The starting design was an antibody Fv modelled against a YgaB-like protein from Bacillaceae. Structures and changes in binding all came from computation, and none was measured.

Target sequence: MDKFNELVSTQMQTMEKLLYLQSELERCQEIEKQLDALKQSAELEDLRMEIDRKKLDLKEIHQMFEKQTEEVIHTYQQLAVSYR

Starting heavy (HC) and light (LC) chains: VH: EVQLQESGPSLVKPSQTLSLTCSVTGDSDIVPQGSWIRKFPGNKLEYMGYINDKDIANYHPSLKSRISITRDTSKNQHYLQLSSVTTEDTATYYCANGGLQYWGEGTLVTVSA VL: DIVLTQSPATLSVTPGDSVSLSCRASQSVGFELHWYQQKSHESPRLLIKYSDLLESGIPSRFSGSGSGTDFTLSINSVETEDFGMYFCQQDKRYLLTFGGGTKLEIK

Computed backbone of the complex, before any changes:
């Protein structure tokens, strides 16, 4: 039970960071549209590099969250067997 | 388990090109994207750049004119080329995955006449 | 460039002591601050991602906190294998940067 609660808590912390990164990517993409419309090409290049990096970070944290979800499910299943 | 290993010369003369290879073994999901980092004498770490899964590379602005990062997915390798080296490029060079989770052992490269 | 300033530069302790290492960013990095350990003759090892998420296989005596510009790595009851260099790293901007490091050494 303590192990299960710790895994769920970690999973929720990971979700918090995932939502943060998604919000940051959306903010950067909105700024990209504004800079493109204003033809600010120098800042646009740097921002596009930043967007590429944040997409990588999002992919990695999604994979972390999926692995943690598998651990939560596995631990729950072991607890159910133990209470038989 | 993912393992990364740097290979290449340990001594390079000024004005030459430094060429290093990173070989990756283990989990294939990590191989598509690779980074290079160097540690100078005095423990200063510098991120040099990375190559993504679409073969687009991003570089440190101070290195942009003389750096090239490439990869060969069929060999599970990515590569660093740094041209016109000086003694200021003496450092331990590390390869890593894109997320900097897994690092190679590092290779000391000395630039000396 | 985002400059990360680590303090103290050197921290001398006895095994069993609890310590805190500081990393301050020149501008806000939100939660995008990560911690690495590097022992003598080894490569860097990821300890903590995103300020406070402990990496798999890292002992629970390590913890992280902070957001924005001020971050802390804490080690509760230092063990002999913990001596070495500690670096913070940010990826808020595409140009990733590292702090100058804190050396944790035996007193």
């Amino acid at each position: 039970m303590d192990k299960f609660n710790e895994l769920v808590s970690t999973q929720m912390q990971t979700m918090e960071k995932l939502l943060y990164l998604q919000s940051e990517l959306e903010r950067c993409q909105e700024i990209e549209k504004q800079l493109d419309a204003l033809k600010q090409s120098a800042e646009l290049e740097d921002l596009r590099m930043e967007i590429d990096r944040k997409k990588l970070d999002l992919k990695e944290i999604h994979q972390m969250f999926e692995k943690q979800t598998e651990e939560v499910i596995h631990t729950y299943q072991q607890l159910a067997v133990s209470y038989r | 388990e993912v393992q990364l290993q740097e290979s290449g010369p340990s001594l390079v003369k000024p004005s030459q090109t430094l060429s290093l290879t990173c070989s990756v073994t283990g989990d294939s999901d990590i191989v598509p994207q690779g980074s290079w980092i160097r540690k100078f004498p005095g423990n200063k770490l510098e991120y040099m750049g990375y190559i993504n899964d679409k073969d687009i590379a991003n570089y440190h602005p101070s290195l942009k004119s003389r750096i090239s990062i490439t990869r060969d997915t069929s060999k599970n390798q990515h590569y660093l080329q740094l041209s016109s080296v000086t003694t200021e490029d003496t450092a331990t060079y590390y390869c890593a995955n894109g997320g900097l989770q897994y690092w190679g052992e590092g290779t000391l490269v000395t630039v000396s006449a | 460039d985002i400059v990360l300033t680590q303090s103290p530069a050197t921290l001398s302790v006895t095994p069993g002591d609890s310590v805190s290492l500081s990393c301050r960013a020149s501008q806000s990095v939100g939660f995008e601050l990560h911690w690495y350990q590097q022992k003598s003759h080894e490569s860097p090892r990821l300890l903590i991602k995103y300020s406070d998420l402990l990496e798999s296989g890292i002992p629970s005596r390590f913890s992280g906190s902070g957001s924005g510009t001020d971050f802390t790595l804490s080690i509760n009851s230092v063990e002999t294998e913990d001596f070495g260099m500690y670096f913070c790293q940010q990826d808020k901007r595409y140009l990733l940067t590292f702090g100058g490091g804190t050396k944790l050494e035996i007193k």

Numbering is sequential along each chain rather than by an antibody scheme. Binder residues carry HC or LC, and unprefixed residues belong to the target.

The Fv lay across a helical, heavily charged surface. At one end, LC F31, LC Y50 and LC L53 covered a patch including T14, K17, Y20, L21 and I61, with LC D52 forming a salt bridge to K17. In the middle, LC E32 paired with K54, LC K92 with E24 and LC R93 with E50. At the other end, HC Y47, HC Y50 and LC L96 gathered around R53, while HC N58 and LC Y94 rested on M49. Each mutant was compared with the parent, meaning the best design up to that point.

## LC D91S

In the LC D91S mutant, predicted recognition of the target was improved over the parent. The aspartate, in CDR-L3, had sat close to another negative charge, D57. Serine only grazed that residue, so the gain probably came from relieving repulsion. This mutant became the parent.

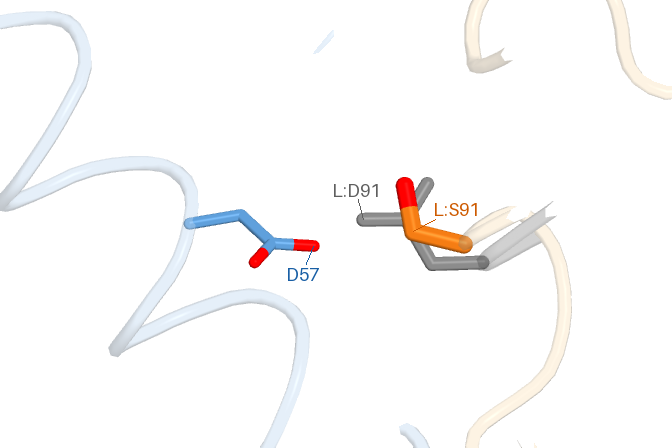
LC D91S beside target D57, with the old side chain gray, the new one orange and target residues blue. Only one of the repeated predictions is pictured each time, with dashes for its possible hydrogen bonds; the description keeps to bonds found in a majority of the models.

## HC Q33E

The short version for HC Q33E: likely no change in binding. Glutamate kept this CDR-H1 position's contact with L56 and added a salt bridge to K59. Such a pair may only repay the cost of drawing charged groups away from water. The parent stayed.

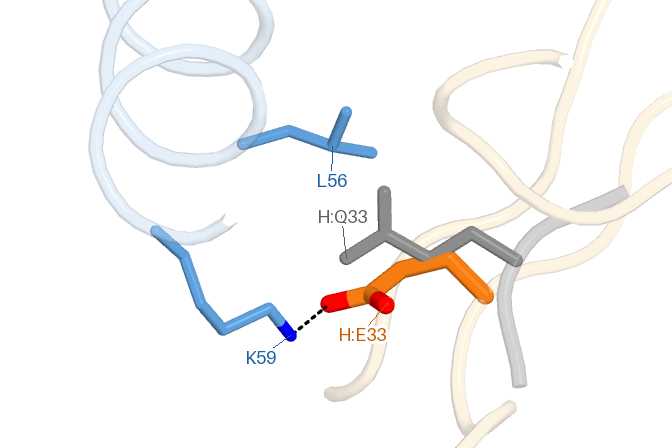
HC Q33E with target L56 and K59.

## LC L53Q + LC S91R

Where LC L53Q + LC S91R was made, predicted affinity slipped. The CDR-L2 leucine had rested against Q13, T14 and K17, whereas glutamine offered just a hydrogen bond to T14. Arginine paired with D57 but also came near the positive R53. Either lost packing or new repulsion could have been responsible, and both swaps were dropped.

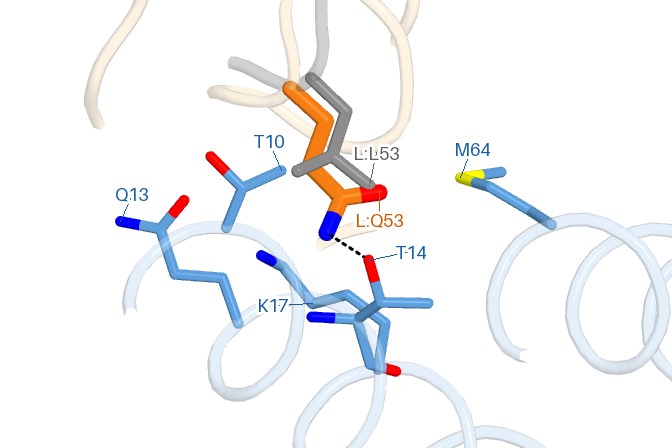
LC L53Q with target T10, Q13, T14, K17 and M64.

## HC N58T

With HC N58T, predicted recognition equalled the parent's. In the parent, this CDR-H2 asparagine lay against M49 and hydrogen-bonded to D52. Threonine kept only the M49 contact, suggesting that the hydrogen bond contributed little. Asparagine was retained.

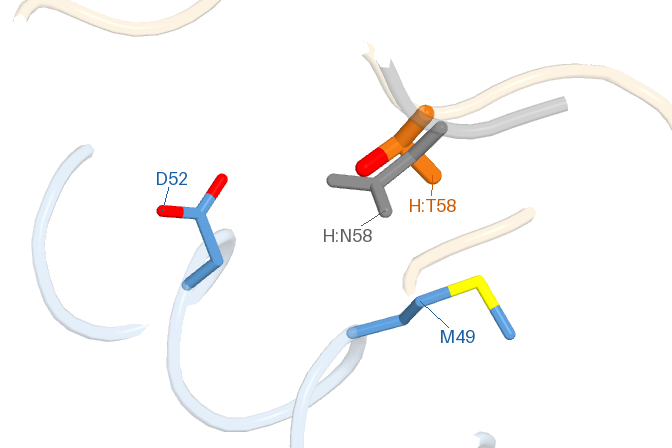
HC N58T with target M49 and D52.

## LC L53Y + LC L96I

For LC L53Y + LC L96I, the verdict was likely worse binding. Tyrosine exchanged the leucine's Q13 contact for T10 and M64 and hydrogen-bonded to T14. Isoleucine, in CDR-L3, still leaned on R53. However, LC Y50 left K17 and L21 for E60 and M64, and HC Q33 lost L56. The larger ring may have displaced its neighbor, though the swaps were not separated. Neither was kept.

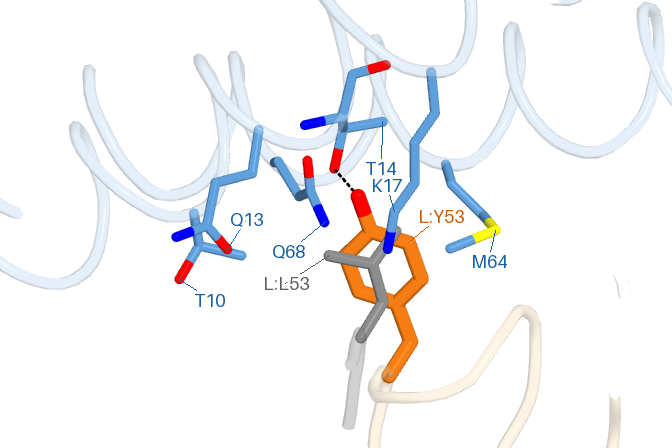
LC L53Y with target T10, Q13, T14, K17, M64 and Q68.

## LC D52W + LC L96Q

With LC D52W + LC L96Q, predicted affinity fell sharply. Tryptophan replaced CDR-L2's salt bridge to K17 with packing against E16 and K17. Glutamine hydrogen-bonded to R53, where leucine had made nonpolar contact. R53 also gained LC H34 and LC S91 as partners but lost HC Y47 and HC Y50. Disruption at either end of the interface could explain the drop, and the parent stayed.

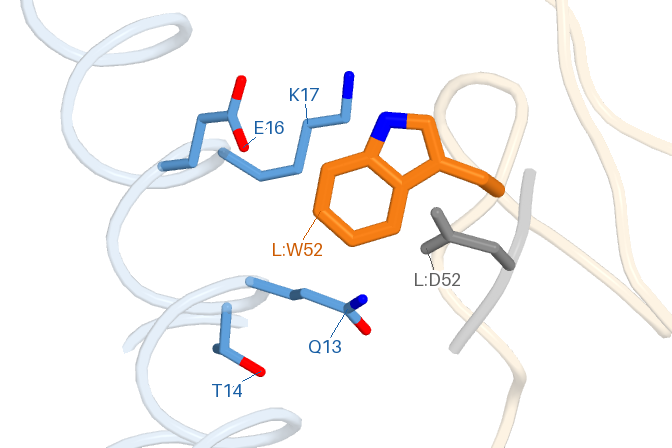
LC D52W with target Q13, T14, E16 and K17.

## HC I30L + LC F31Q

In the HC I30L + LC F31Q mutant, modelled recognition was poorer than in the parent. Neither residue at HC 30, in CDR-H1, had a lasting target contact. In CDR-L1, phenylalanine had covered K17, Y20 and L21. Glutamine hydrogen-bonded to K17 and Y20 and still lay against Y20, but lost L21, while LC D52 picked up bonds to Q13. Reduced nonpolar cover was a plausible cause, though not an isolated one. The pair was discarded.

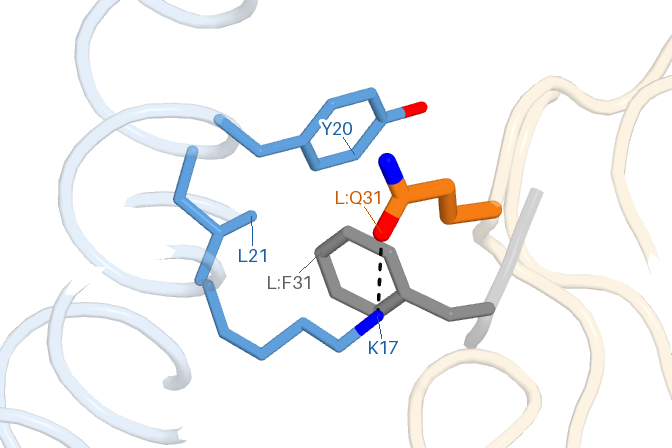
LC F31Q with target K17, Y20 and L21.

## HC G99I

HC G99I came down to likely no change in binding. The CDR-H3 glycine had made a backbone hydrogen bond to E60. Isoleucine gave that up and settled against L56, D57 and E60. There was room for a side chain, but the added packing may merely have offset the lost bond. Glycine remained in the parent.

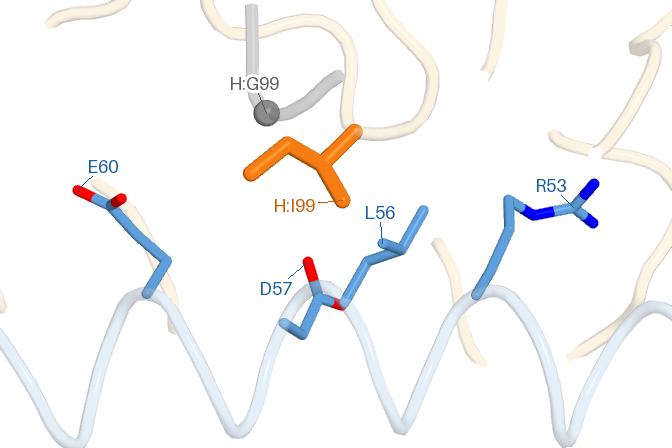
HC G99I with target R53, L56, D57 and E60.

## LC F31I + LC D52E

Where LC F31I + LC D52E was made, predicted affinity was preserved. Isoleucine held K17 and Y20 without reaching L21. Glutamate kept the K17 salt bridge and added packing there, but approached the negative E16. Beside the glutamine result, this hinted that nonpolar character at LC 31 mattered more than the ring or the L21 contact. Neither swap was adopted.

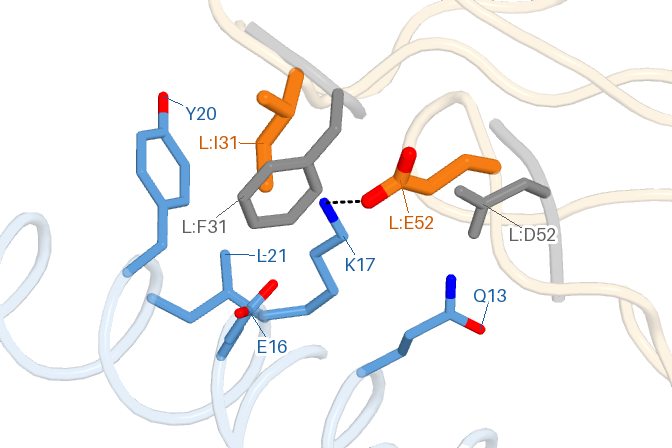
LC F31I + LC D52E with target Q13, E16, K17, Y20 and L21.

## HC Q33I + LC L96Y

With HC Q33I + LC L96Y, predicted recognition was weaker than the parent's. Isoleucine met L56 as glutamine had. Tyrosine kept the leucine's contact with R53 and added a hydrogen bond to it. These contacts did not explain the decline, and the parent was unchanged.

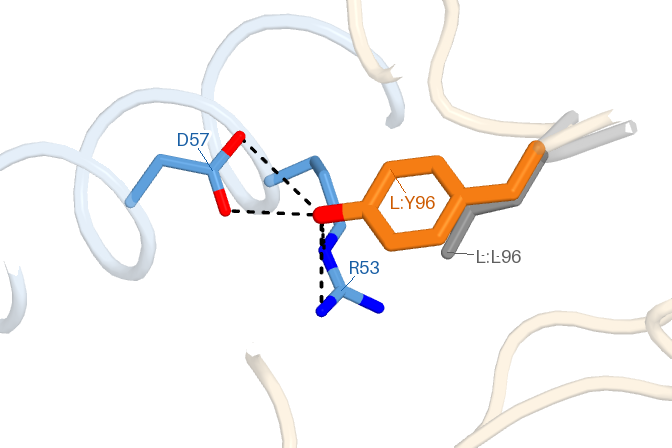
LC L96Y with target R53 and D57.

## HC Y50H + LC R93T

The short version for HC Y50H + LC R93T: binding likely unchanged. The CDR-H2 tyrosine had hydrogen-bonded to D52 and lain against R53, while histidine hydrogen-bonded to R53 instead. In CDR-L3, threonine gave up the arginine's contact with E50 and only brushed R53. Both positions seemed tolerant, unless their effects cancelled. The swaps were not carried forward.

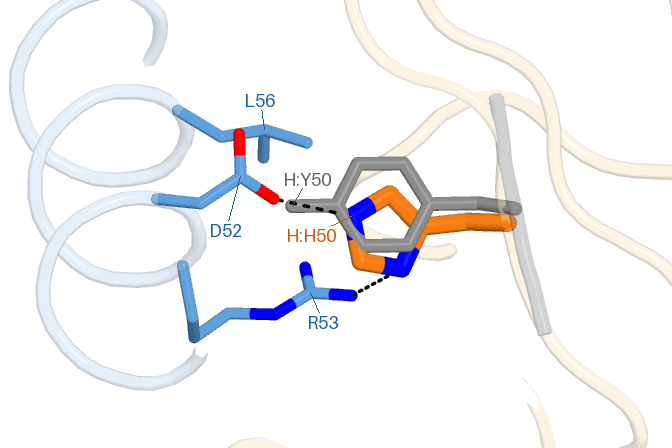
HC Y50H with target D52, R53 and L56.

## LC K49F + LC L53R

With LC K49F + LC L53R, computed affinity dropped steeply. The framework lysine's salt bridge to E60 vanished, and phenylalanine lay against Q13 and K17. Arginine left the leucine's patch to pair with E16. The whole Fv shifted, gaining HC contacts at E60 and K67 but separating HC N58 from M49, LC F31 from K17 and LC Y50 from I61. The new contacts apparently could not replace the old fit, so the parent stayed.

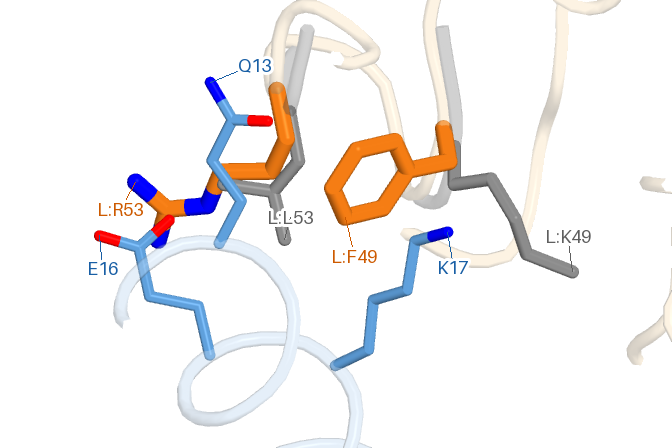
LC K49F + LC L53R with target Q13, E16 and K17, the parent overlaid on the mutant's pose.

## LC D52T + LC L53D

In the LC D52T + LC L53D mutant, predicted recognition was poorer than before. Threonine hydrogen-bonded to K17, and the salt bridge passed to the new aspartate, which also touched M64. The leucine's contacts with Q13 and T14 disappeared, and LC Y50 traded L21 for M64. Charge pairing was probably a poor substitute for that packing. Both swaps were dropped.

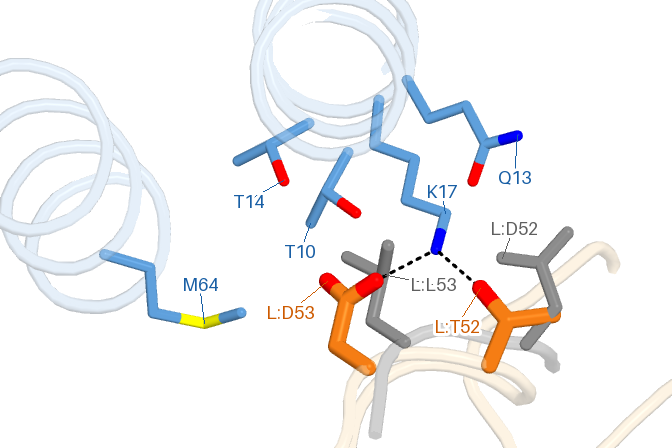
LC D52T + LC L53D with target T10, Q13, T14, K17 and M64.

## LC L53F

For LC L53F, the verdict was likely worse binding. Phenylalanine abandoned Q13, T14 and K17 for T10, M64 and Q68, and LC Y50 again exchanged L21 for M64. This single swap showed that leucine itself mattered in the model. Because both residues are hydrophobic, shape was the probable reason. Leucine stayed.

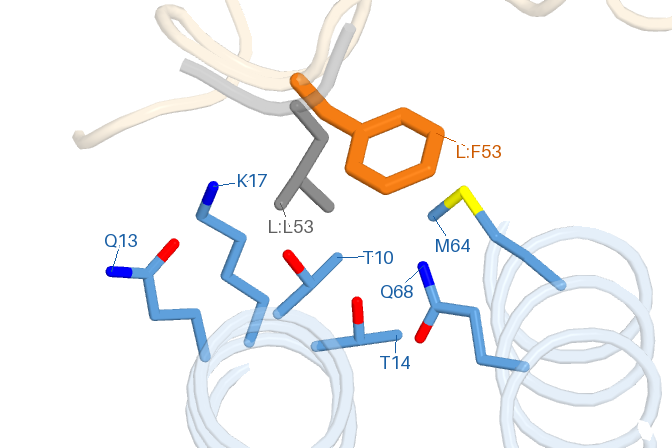
LC L53F with target T10, Q13, T14, K17, M64 and Q68.

## HC G99S + LC D52N

Where HC G99S + LC D52N was made, predicted affinity climbed. Serine hydrogen-bonded to E60, as the glycine backbone had, and added contact with L56. Asparagine held K17 through a hydrogen bond in place of the salt bridge, and LC Y50 gained contact with Y20. Serine may have combined packing with polar bonding, while a neutral amide may have suited the vicinity of E16. Neither could be credited alone, and both entered the new parent.

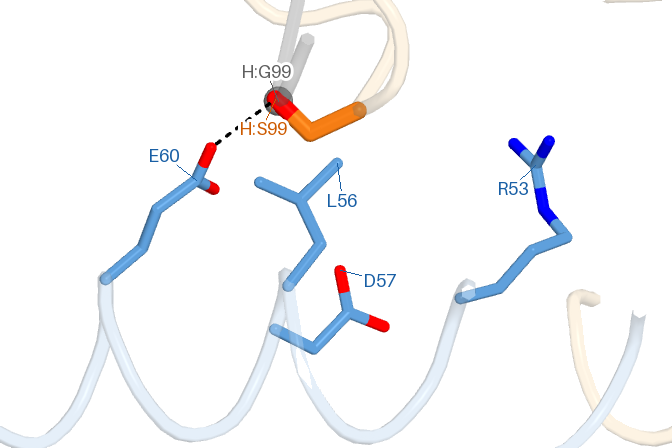
HC G99S with target R53, L56, D57 and E60.

## HC I56K

In the HC I56K mutant, predicted recognition matched that of the new parent. The CDR-H2 isoleucine had rested on M49, which lysine scarcely reached. Elsewhere, LC K49 gained contact with M64. The isoleucine's packing appeared dispensable, but the swap brought no advantage and was not kept.

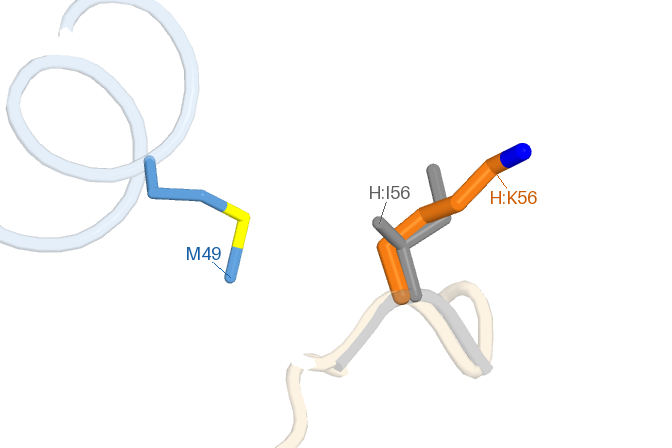
HC I56K with target M49.

## LC N52Y + LC L53K

LC N52Y + LC L53K came down to likely much worse binding. Asparagine had bonded to K17, and leucine in this parent spanned Q13, T14, K17, I61 and M64. Neither replacement kept a stable hold on the target. The Fv moved, with LC Y50 losing D57 and LC Y94 replacing HC Y50 at M49. Added bulk and a positive charge near K17 may together have unseated CDR-L2. The parent stayed.

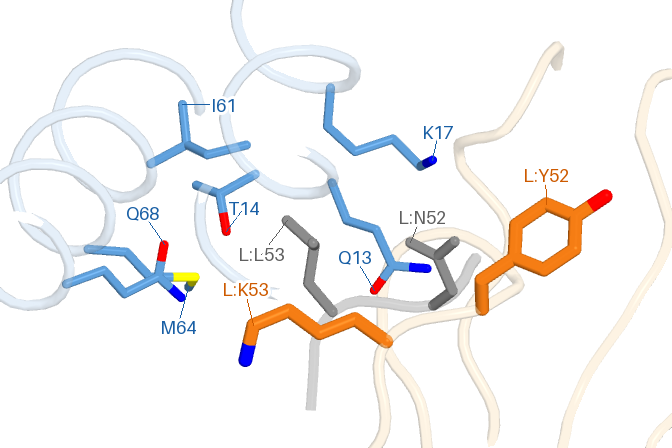
LC N52Y + LC L53K with target Q13, T14, K17, I61, M64 and Q68.

## LC Y50F

With LC Y50F, predicted affinity slipped. The CDR-L2 tyrosine had lain among K17, Y20, L21, D57 and I61 and hydrogen-bonded to D57. Phenylalanine kept much of the packing, reached M64 and made a backbone bond to K17, but lost Y20 and the D57 bond. LC E32 also lost its hydrogen bond to Y20 and moved from near E24 to near D57. The hydroxyl probably helped position this region, and tyrosine was retained.

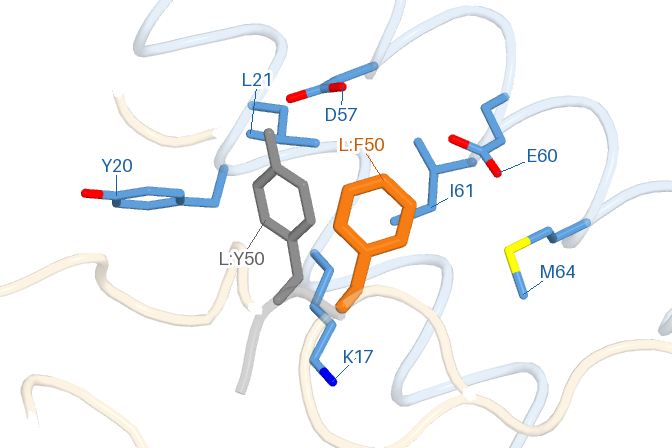
LC Y50F with target K17, Y20, L21, D57, E60, I61 and M64.

## The resulting design

The best design overall carried LC D91S + HC G99S + LC D52N. It was predicted to bind far better than the start, with a confidently modelled interface.

Final sequences: VH: EVQLQESGPSLVKPSQTLSLTCSVTGDSDIVPQGSWIRKFPGNKLEYMGYINDKDIANYHPSLKSRISITRDTSKNQHYLQLSSVTTEDTATYYCANGSLQYWGEGTLVTVSA VL: DIVLTQSPATLSVTPGDSVSLSCRASQSVGFELHWYQQKSHESPRLLIKYSNLLESGIPSRFSGSGSGTDFTLSINSVETEDFGMYFCQQSKRYLLTFGGGTKLEIK

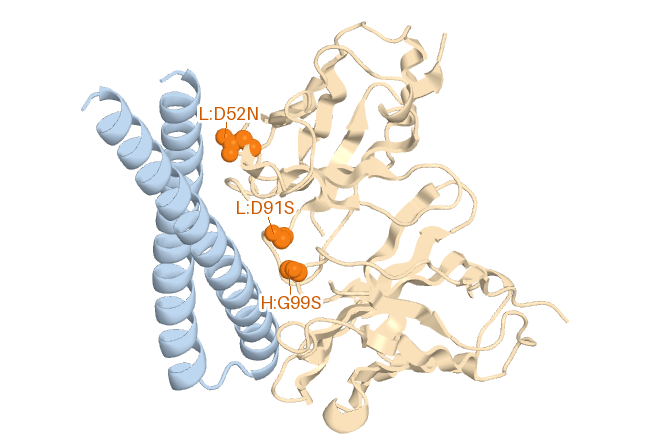
The final complex, with the target pale blue, the binder pale orange and side chains that differ from the start as orange spheres.

The predictions favored a closely fitted CDR-L2 over the patch around K17, L21 and I61. LC 50 needed tyrosine, whose hydroxyl could bond to D57. LC 53 did best as leucine, since every mutant with an aromatic, polar or charged replacement fared worse. Nearby, LC 31 appeared to suit a nonpolar side chain against K17 and Y20.

Small, neutral polar residues were favored near the target's charges: serine at LC 91 beside D57 and, as a jointly tested pair, serine at HC 99 for E60 and asparagine at LC 52 for K17. Leucine remained the safest choice at LC 96 against R53, although it was only ever replaced alongside other swaps. The final model also kept the salt bridges to E24, E50 and K54, while HC 33, HC 56 and HC 58 each tolerated a swap without gain.

The predictions argued against an acid at LC 91, and against large aromatics at LC 52 or positive charges at LC 53, which featured in the steepest losses. Extra hydrogen bonds and salt bridges were no guarantee of better predicted binding, especially when they came at the expense of existing packing.